# Shaping a nanobody for a YlxR domain-containing protein

How can a binder grip a surface that mixes oily side chains with charged ones and exposed backbone? That is the problem posed by this site on a YlxR domain-containing protein. All structures and outcomes here are model predictions, not laboratory measurements.

Target sequence: MRTCVGCRAKAAKTELLRVVAVEGAVVPDLRGRSPGRGAHLHVDPGCLALAEKRRAFPRALRVDGPLETTAVRALLESS

Starting nanobody: QVQLQESGGGLVQPGGSLRLSCTASESIDDIFYMGWYRQISGKERELVARIMINIDRIDYSDSVKGRFTITRDNTKNTVYLQMNSLKRGDTAVYYCNAKLLENYEPSEIWGQGTQVTVSS

The two are predicted to dock like this:
Amino acid sequence: MRTCVGCRAKAAKTELLRVVAVEGAVVPDLRGRSPGRGAHLHVDPGCLALAEKRRAFPRALRVDGPLETTAVRALLESS
Amino acid sequence: QVQLQESGGGLVQPGGSLRLSCTASESIDDIFYMGWYRQISGKERELVARIMINIDRIDYSDSVKGRFTITRDNTKNTVYLQMNSLKRGDTAVYYCNAKLLENYEPSEIWGQGTQVTVSS
Repeated sequence: MRTCVGCRAKAAKTELLRVVAVEGAVVPDLRGRSPGRGAHLHVDPGCLALAEKRRAFPRALRVDGPLETTAVRALLESS
Repeated sequence: QVQLQESGGGLVQPGGSLRLSCTASESIDDIFYMGWYRQISGKERELVARIMINIDRIDYSDSVKGRFTITRDNTKNTVYLQMNSLKRGDTAVYYCNAKLLENYEPSEIWGQGTQVTVSS
């Protein structure tokens, strides 16, 4: 079980997207193999918006300062 | 460059069935989802079904739930769309689609489309 960093609900790890911090940005870790601290997020634009509003990613990923979320946002958007 | 190869479209009577296939030309480890969109003549392209590759989730449009089933062959980079109980309103060009990451950037790739025609 893992907690979604956006909505704070618990879910199976297989339901959540893992993300990591890389050079000032939150990036998706689709294979779950990126080293370092990760956070978990529902594949849902609403959960991303909550995490951004709460500034949850720097806290969850234990990095200083704000992180860009544009890669995750683009991944979650339908084209 | 990765390409999507579709097959299985054609002409079928109402109530009939078709099975679409879509194969990626290369093994891609960073695929977010694969799936199908369709474009009904005169309308915008719409989601039909998609399967998430690394999480346990399948999305269907409401118009196809219970009639269409998407499945994935993990060993062949292939997804299938089983289309049952077809209706004239399902007539469309069906496009295979994948969303993936390249160098930390999301991108989408699209097949050329396959025509499905439901007519008596």

Residues are numbered sequentially along each chain, not by an antibody scheme. The starting nanobody is the current lead until a mutant outperforms it, and every mutation is made in the binder.

## Mutant 1: Ile55→Asp/Leu101→Phe

Is Ile55→Asp/Leu101→Phe predicted to make this binder stickier to the target?

Result: No, far less sticky in the model. In the current lead, Ile55 of CDR2 rests against target Thr14, Glu15 and Val43, while Leu101 of CDR3 meets target Pro28, Leu30 and Leu75. The mutant cannot be placed reliably. A negative charge near Glu15 or a bulky ring at 101 could be responsible.

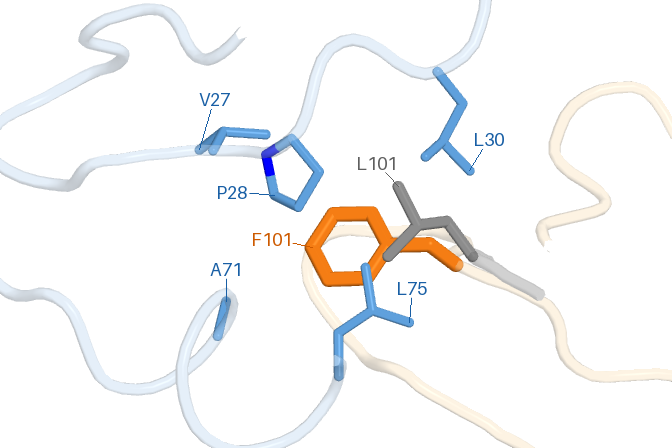
Leu101→Phe near target Pro28, Leu30 and Leu75, with the old side chain gray, the new one orange and target residues blue. These views use one predicted model apiece and draw its polar contacts as dashes; some don't hold up in repeat predictions, and the text doesn't count them.

## Mutant 2: Leu101→Pro/Pro106→Gly

Would you expect Leu101→Pro/Pro106→Gly to help this binder engage the target?

Result: No, it should hinder engagement severely. Both CDR3 residues normally touch target Leu75, and Pro106 also covers its helical neighbour Ala74. No dependable binding mode emerges. Proline restricts the backbone and glycine frees it, so the pair may reshape the loop as well as remove nonpolar surface.

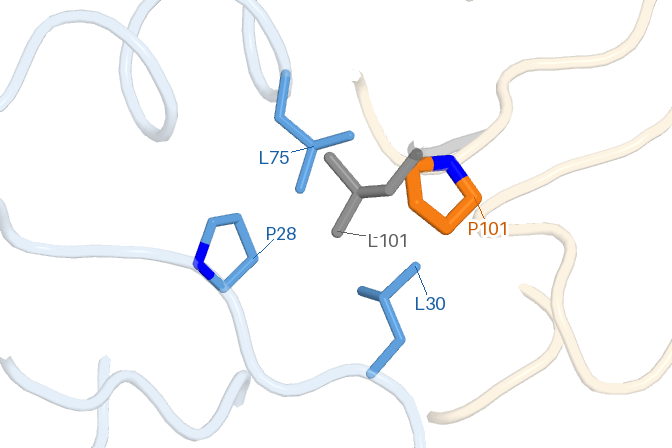
Leu101→Pro, overlaid on the earlier design's pose, near target Pro28, Leu30 and Leu75.

## Mutant 3: Ile31→Phe

Would ordering Ile31→Phe give me a better binder than I have now?

Result: No, a roughly equivalent binder is predicted. Either side chain at this CDR1 position only grazes target Leu30, so the ring has little to offer. The salt bridge to target Arg31 passes from binder Asp29 to Asp30, and binder Asn54 loses its backbone hydrogen bond with target Leu30. The current lead stays.

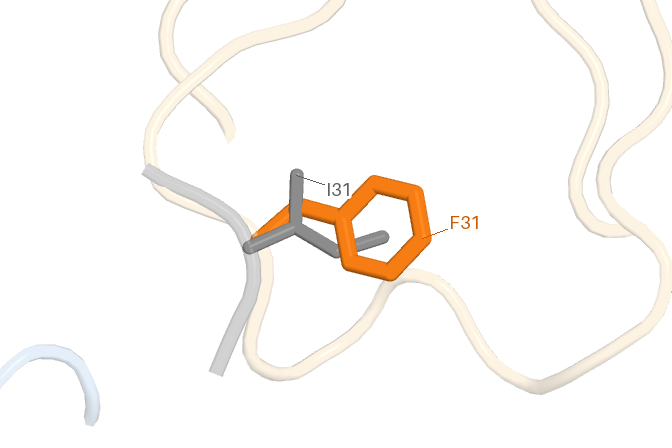
Ile31→Phe, with no target residue close enough to be drawn.

## Mutant 4: Phe32→Val/Pro106→Glu

Is predicted binding preserved in the Phe32→Val/Pro106→Glu mutant?

Result: No, it is greatly reduced. Phe32 of CDR1 spans target Leu30, Val43, Leu75 and Leu76 in the current lead, but the mutant's position on the target is uncertain. Valine may be too short for that patch, and glutamate would bring charge against the nonpolar target Ala74 and Leu75.

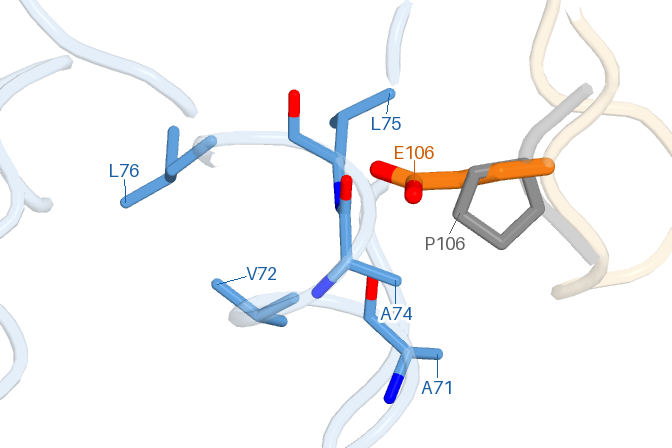
Pro106→Glu, overlaid on the earlier design's pose, near target Ala71, Ala74 and Leu75.

## Mutant 5: Leu101→Val/Pro106→Met

Does Leu101→Val/Pro106→Met make this binder stickier in the model?

Result: No, it is predicted to be much less sticky. Val101 keeps leucine's partners, and Met106 adds target Ala71 to those of proline. However, binder Lys99 loses its hydrogen bonds to the backbone of target Ala74 and Leu75. A shifted CDR3 may cost more than the extra contact returns.

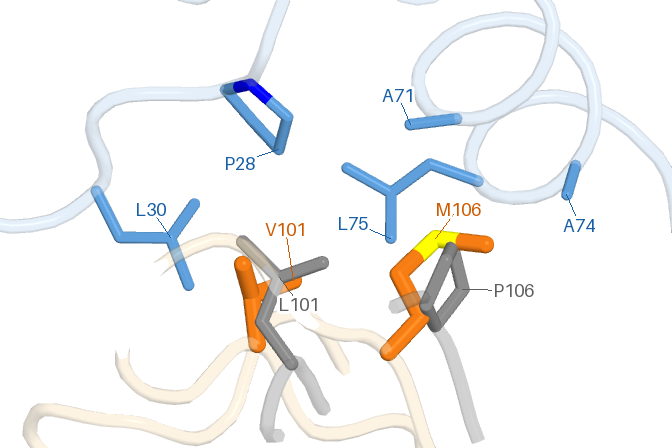
Leu101→Val/Pro106→Met near target Pro28, Leu30, Ala71, Ala74 and Leu75.

## Mutant 6: Met52→Leu/Ile55→Leu

Would you expect Met52→Leu/Ile55→Leu to help engagement?

Result: No, predicted engagement seems about the same. In CDR2, Leu52 settles against target Val43, which methionine only skims. Leu55 keeps target Thr14 but trades Glu15 and Val43 for Leu16. These hydrophobic swaps may each be neutral, or they may cancel. Neither is carried forward.

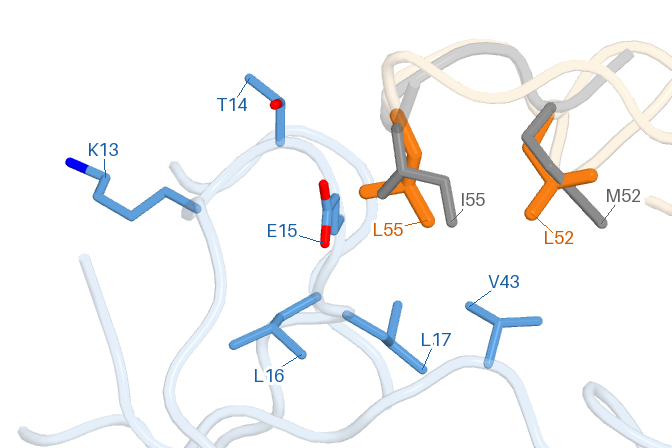
Met52→Leu/Ile55→Leu near target Thr14, Glu15, Leu16 and Val43.

## Mutant 7: Phe32→Tyr/Ile55→Thr

Would ordering Phe32→Tyr/Ile55→Thr give me a better binder?

Result: No, a far worse binder is predicted. The model finds no trustworthy arrangement of the complex. Both mutations introduce a hydroxyl where a hydrocarbon side chain meets target Val43 and its surroundings. Burying a hydroxyl without a partner is costly, although this pair cannot show which mutation matters more.

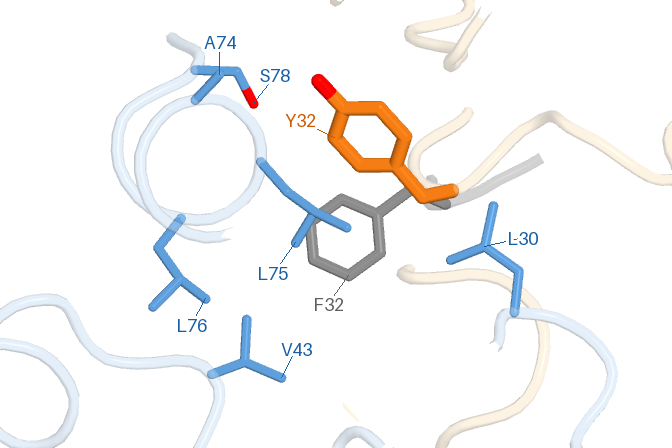
Phe32→Tyr near target Leu30, Val43, Leu75 and Leu76.

## Mutant 8: Glu108→Ile

Is predicted binding preserved in the Glu108→Ile mutant?

Result: Preserved and improved. Glu108 of CDR3 hydrogen-bonds to target Ser79, whereas isoleucine simply lies against it. An exposed hydrogen bond may be worth little, and removing a negative charge near target Glu77 could help. Elsewhere, binder Ile55 moves from target Thr14 and Val43 to Leu16 and Leu17, and binder Tyr104 leaves target Val22. This mutant becomes the current lead, so Ile108 is carried forward.

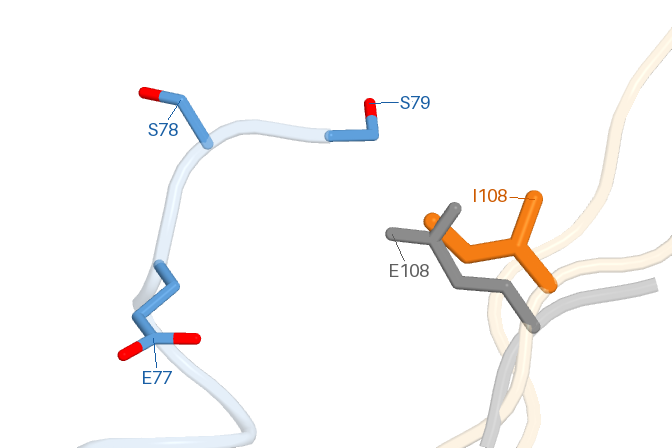
Glu108→Ile near target Glu77, Ser78 and Ser79.

## Mutant 9: Pro106→Ala

Is Pro106→Ala predicted to make this binder stickier?

Result: No, less sticky in the model. Alanine still touches target Ala74 and Leu75, so proline's value may lie in bracing CDR3 or in the close fit of its ring. CDR2 also shifts: binder Ile55 exchanges target Leu17 for Thr14 and Val43, and binder Asp56 loses a hydrogen bond to Thr14.

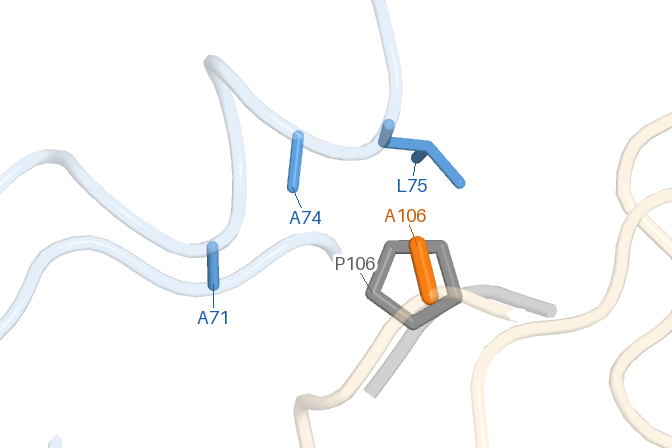
Pro106→Ala near target Ala71, Ala74 and Leu75.

## Mutant 10: Tyr104→Trp/Pro106→Val

Would you expect Tyr104→Trp/Pro106→Val to help engagement?

Result: No, it should hinder engagement. The larger Trp104 in CDR3 finds only tyrosine's partner, target Val27, and Val106 retains target Ala74 and Leu75. These contacts do not explain the decline. Losing proline's rigidity would fit mutant 9, but tryptophan may contribute too.

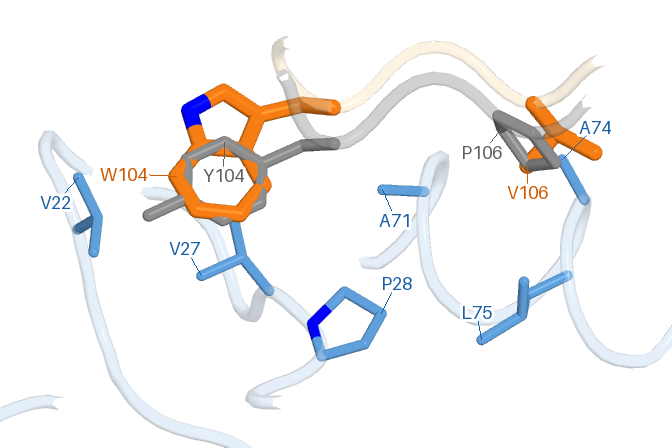
Tyr104→Trp/Pro106→Val near target Val27, Ala74 and Leu75.

## Mutant 11: Phe32→His/Asp56→Pro

Would ordering Phe32→His/Asp56→Pro give me a better binder?

Result: No, a much worse binder is expected. The smaller, more polar His32 keeps target Val43 and Leu75 but loses Leu30. In CDR2, Pro56 touches target Thr14 without aspartate's hydrogen bonds, including the one between backbones. Proline has no amide hydrogen to donate, so both mutations plausibly do harm.

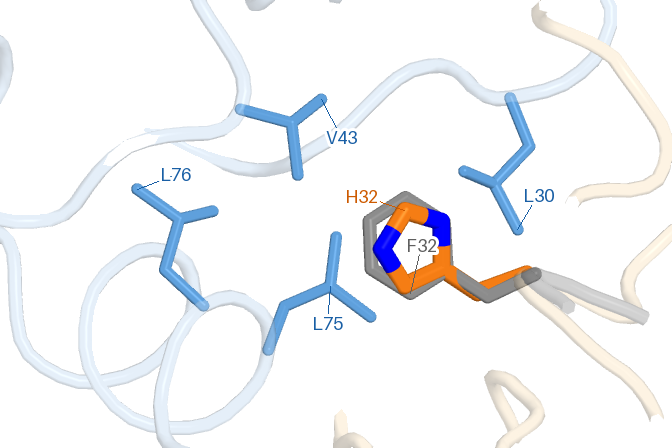
Phe32→His near target Leu30, Val43, Leu75 and Leu76.

## Mutant 12: Phe32→Tyr/Ile108→Tyr

Is predicted binding preserved in the Phe32→Tyr/Ile108→Tyr mutant?

Result: No, it is reduced. Tyr32 keeps target Leu30, Val43 and Leu75, and Tyr108 stays against target Ser79. Target Leu75 loses binder Pro106 and gains Leu101. Tyrosine can therefore occupy position 32 in the model, though its hydroxyl may suit the oily surroundings poorly. The added bulk at 108 is another possible cause.

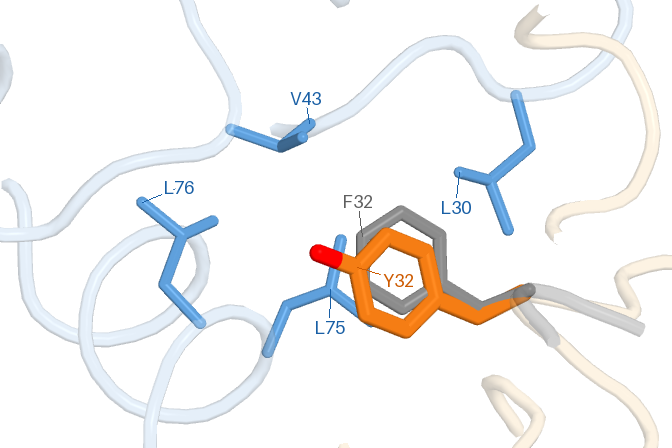
Phe32→Tyr near target Leu30, Val43, Leu75 and Leu76.

## Mutant 13: Leu101→Phe

Does Leu101→Phe make this binder stickier in the model?

Result: No, it is predicted to be less sticky. The ring keeps target Pro28 and reaches Ala71 and Leu75 but gives up Leu30. Binder Ile55 also slips from target Leu16 and Leu17 toward Thr14 and Val43. Since phenylalanine is just as nonpolar as leucine, shape is the likelier problem.

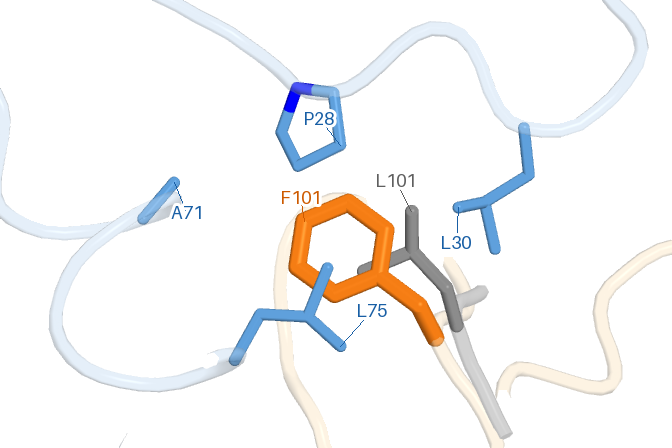
Leu101→Phe near target Pro28, Leu30, Ala71 and Leu75.

## Mutant 14: Phe32→Tyr/Lys99→Leu

Would you expect Phe32→Tyr/Lys99→Leu to help engagement?

Result: No, it should hinder engagement badly. In the current lead, Lys99 of CDR3 hydrogen-bonds to the backbone of target Ala74, Leu75 and Glu77, where a helix ends. Such exposed carbonyls suit a positive amine, which leucine lacks. The mutant has no reliable docking position. Mutant 12 docks with Tyr32, which points toward the lost lysine without isolating its effect.

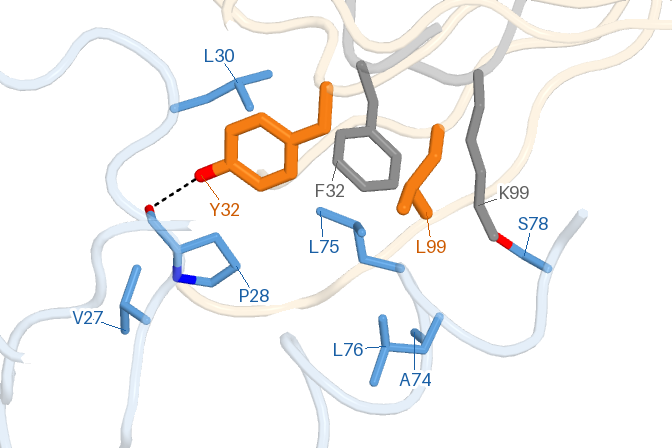
Phe32→Tyr/Lys99→Leu near target Leu30, Ala74, Leu75 and Leu76.

## Mutant 15: Met52→Leu/Asn54→His

Would ordering Met52→Leu/Asn54→His give me a better binder?

Result: Yes, a better binder is predicted. Leu52 again makes fuller contact with target Val43. His54, also in CDR2, lies against target Leu30 without asparagine's backbone hydrogen bond. Binder Asp30 gains a salt bridge to target Arg31, and binder Leu101 gains target Leu75. Closer packing may explain the improvement, but neither mutation is tested alone. Both enter the current lead.

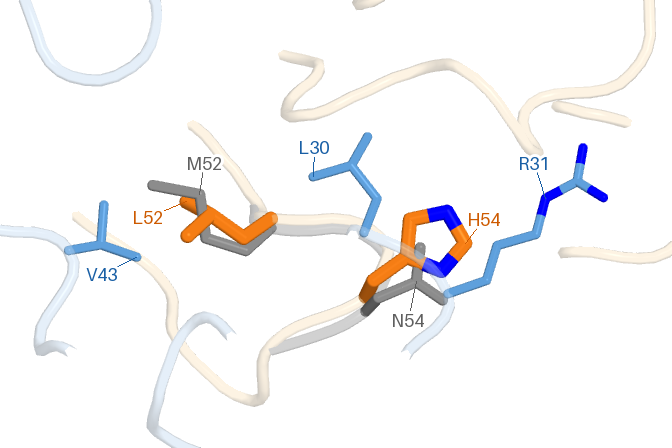
Met52→Leu/Asn54→His near target Leu30, Arg31 and Val43.

## Mutant 16: Ile55→Leu/Asp56→Pro

Is predicted binding preserved in the Ile55→Leu/Asp56→Pro mutant?

Result: No, it is reduced. Leu55 keeps target Glu15 but loses Leu16 and Leu17. Pro56 stays beside target Thr14 without the backbone hydrogen bond. Leu55 is tolerated in mutant 6, so proline is the stronger suspect, though the background here differs.

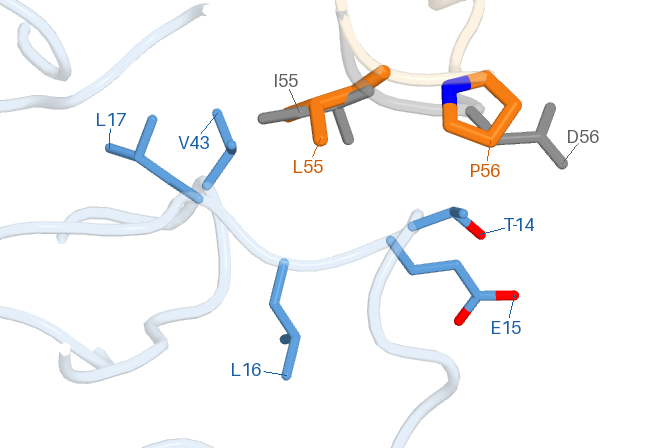
Ile55→Leu/Asp56→Pro near target Thr14, Glu15, Leu16 and Leu17.

## The best design

The best design is mutant 15, carrying Met52→Leu/Asn54→His/Glu108→Ile. It is predicted to bind better than the starting nanobody, and its interface is modelled with confidence.

Final nanobody: QVQLQESGGGLVQPGGSLRLSCTASESIDDIFYMGWYRQISGKERELVARILIHIDRIDYSDSVKGRFTITRDNTKNTVYLQMNSLKRGDTAVYYCNAKLLENYEPSIIWGQGTQVTVSS

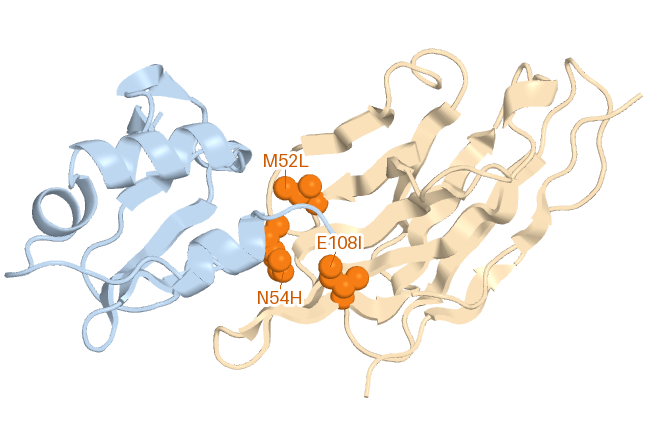
The whole final complex, with the target pale blue, the binder pale orange and side chains that differ from the start as orange spheres.

## What this target wants

The predictions favor close-fitting nonpolar side chains over target Leu30, Val43 and Leu75. Binder Phe32 spans this patch, while Leu101 and Pro106 cover its extension to target Pro28 and Ala74. Single mutations support leucine over phenylalanine at 101 and proline over alanine at 106. Every mutant lacking Phe32 fares worse, though each carries another mutation.

Around this core, the predictions favor binder Leu52 together with His54, a hydrophobic residue at 55, and isoleucine over glutamate at 108. Binder Tyr104 covers target Val27, and a larger side chain at binder position 31 offers no evident gain.

The modelled polar anchors are binder Lys99 at the target's helix end, Asp56 and Arg57 on the backbone of target Thr14 and Val43 respectively, and Asp30 opposite target Arg31. Framework Tyr37 also hydrogen-bonds to target Ser79. Of these, only Lys99 and Asp56 are mutated, never alone.

The predictions argue against polar or smaller residues at binder position 32, proline at 56, and replacing Lys99, Leu101 or Pro106. A side chain that reaches more of the target does not necessarily make a better predicted binder.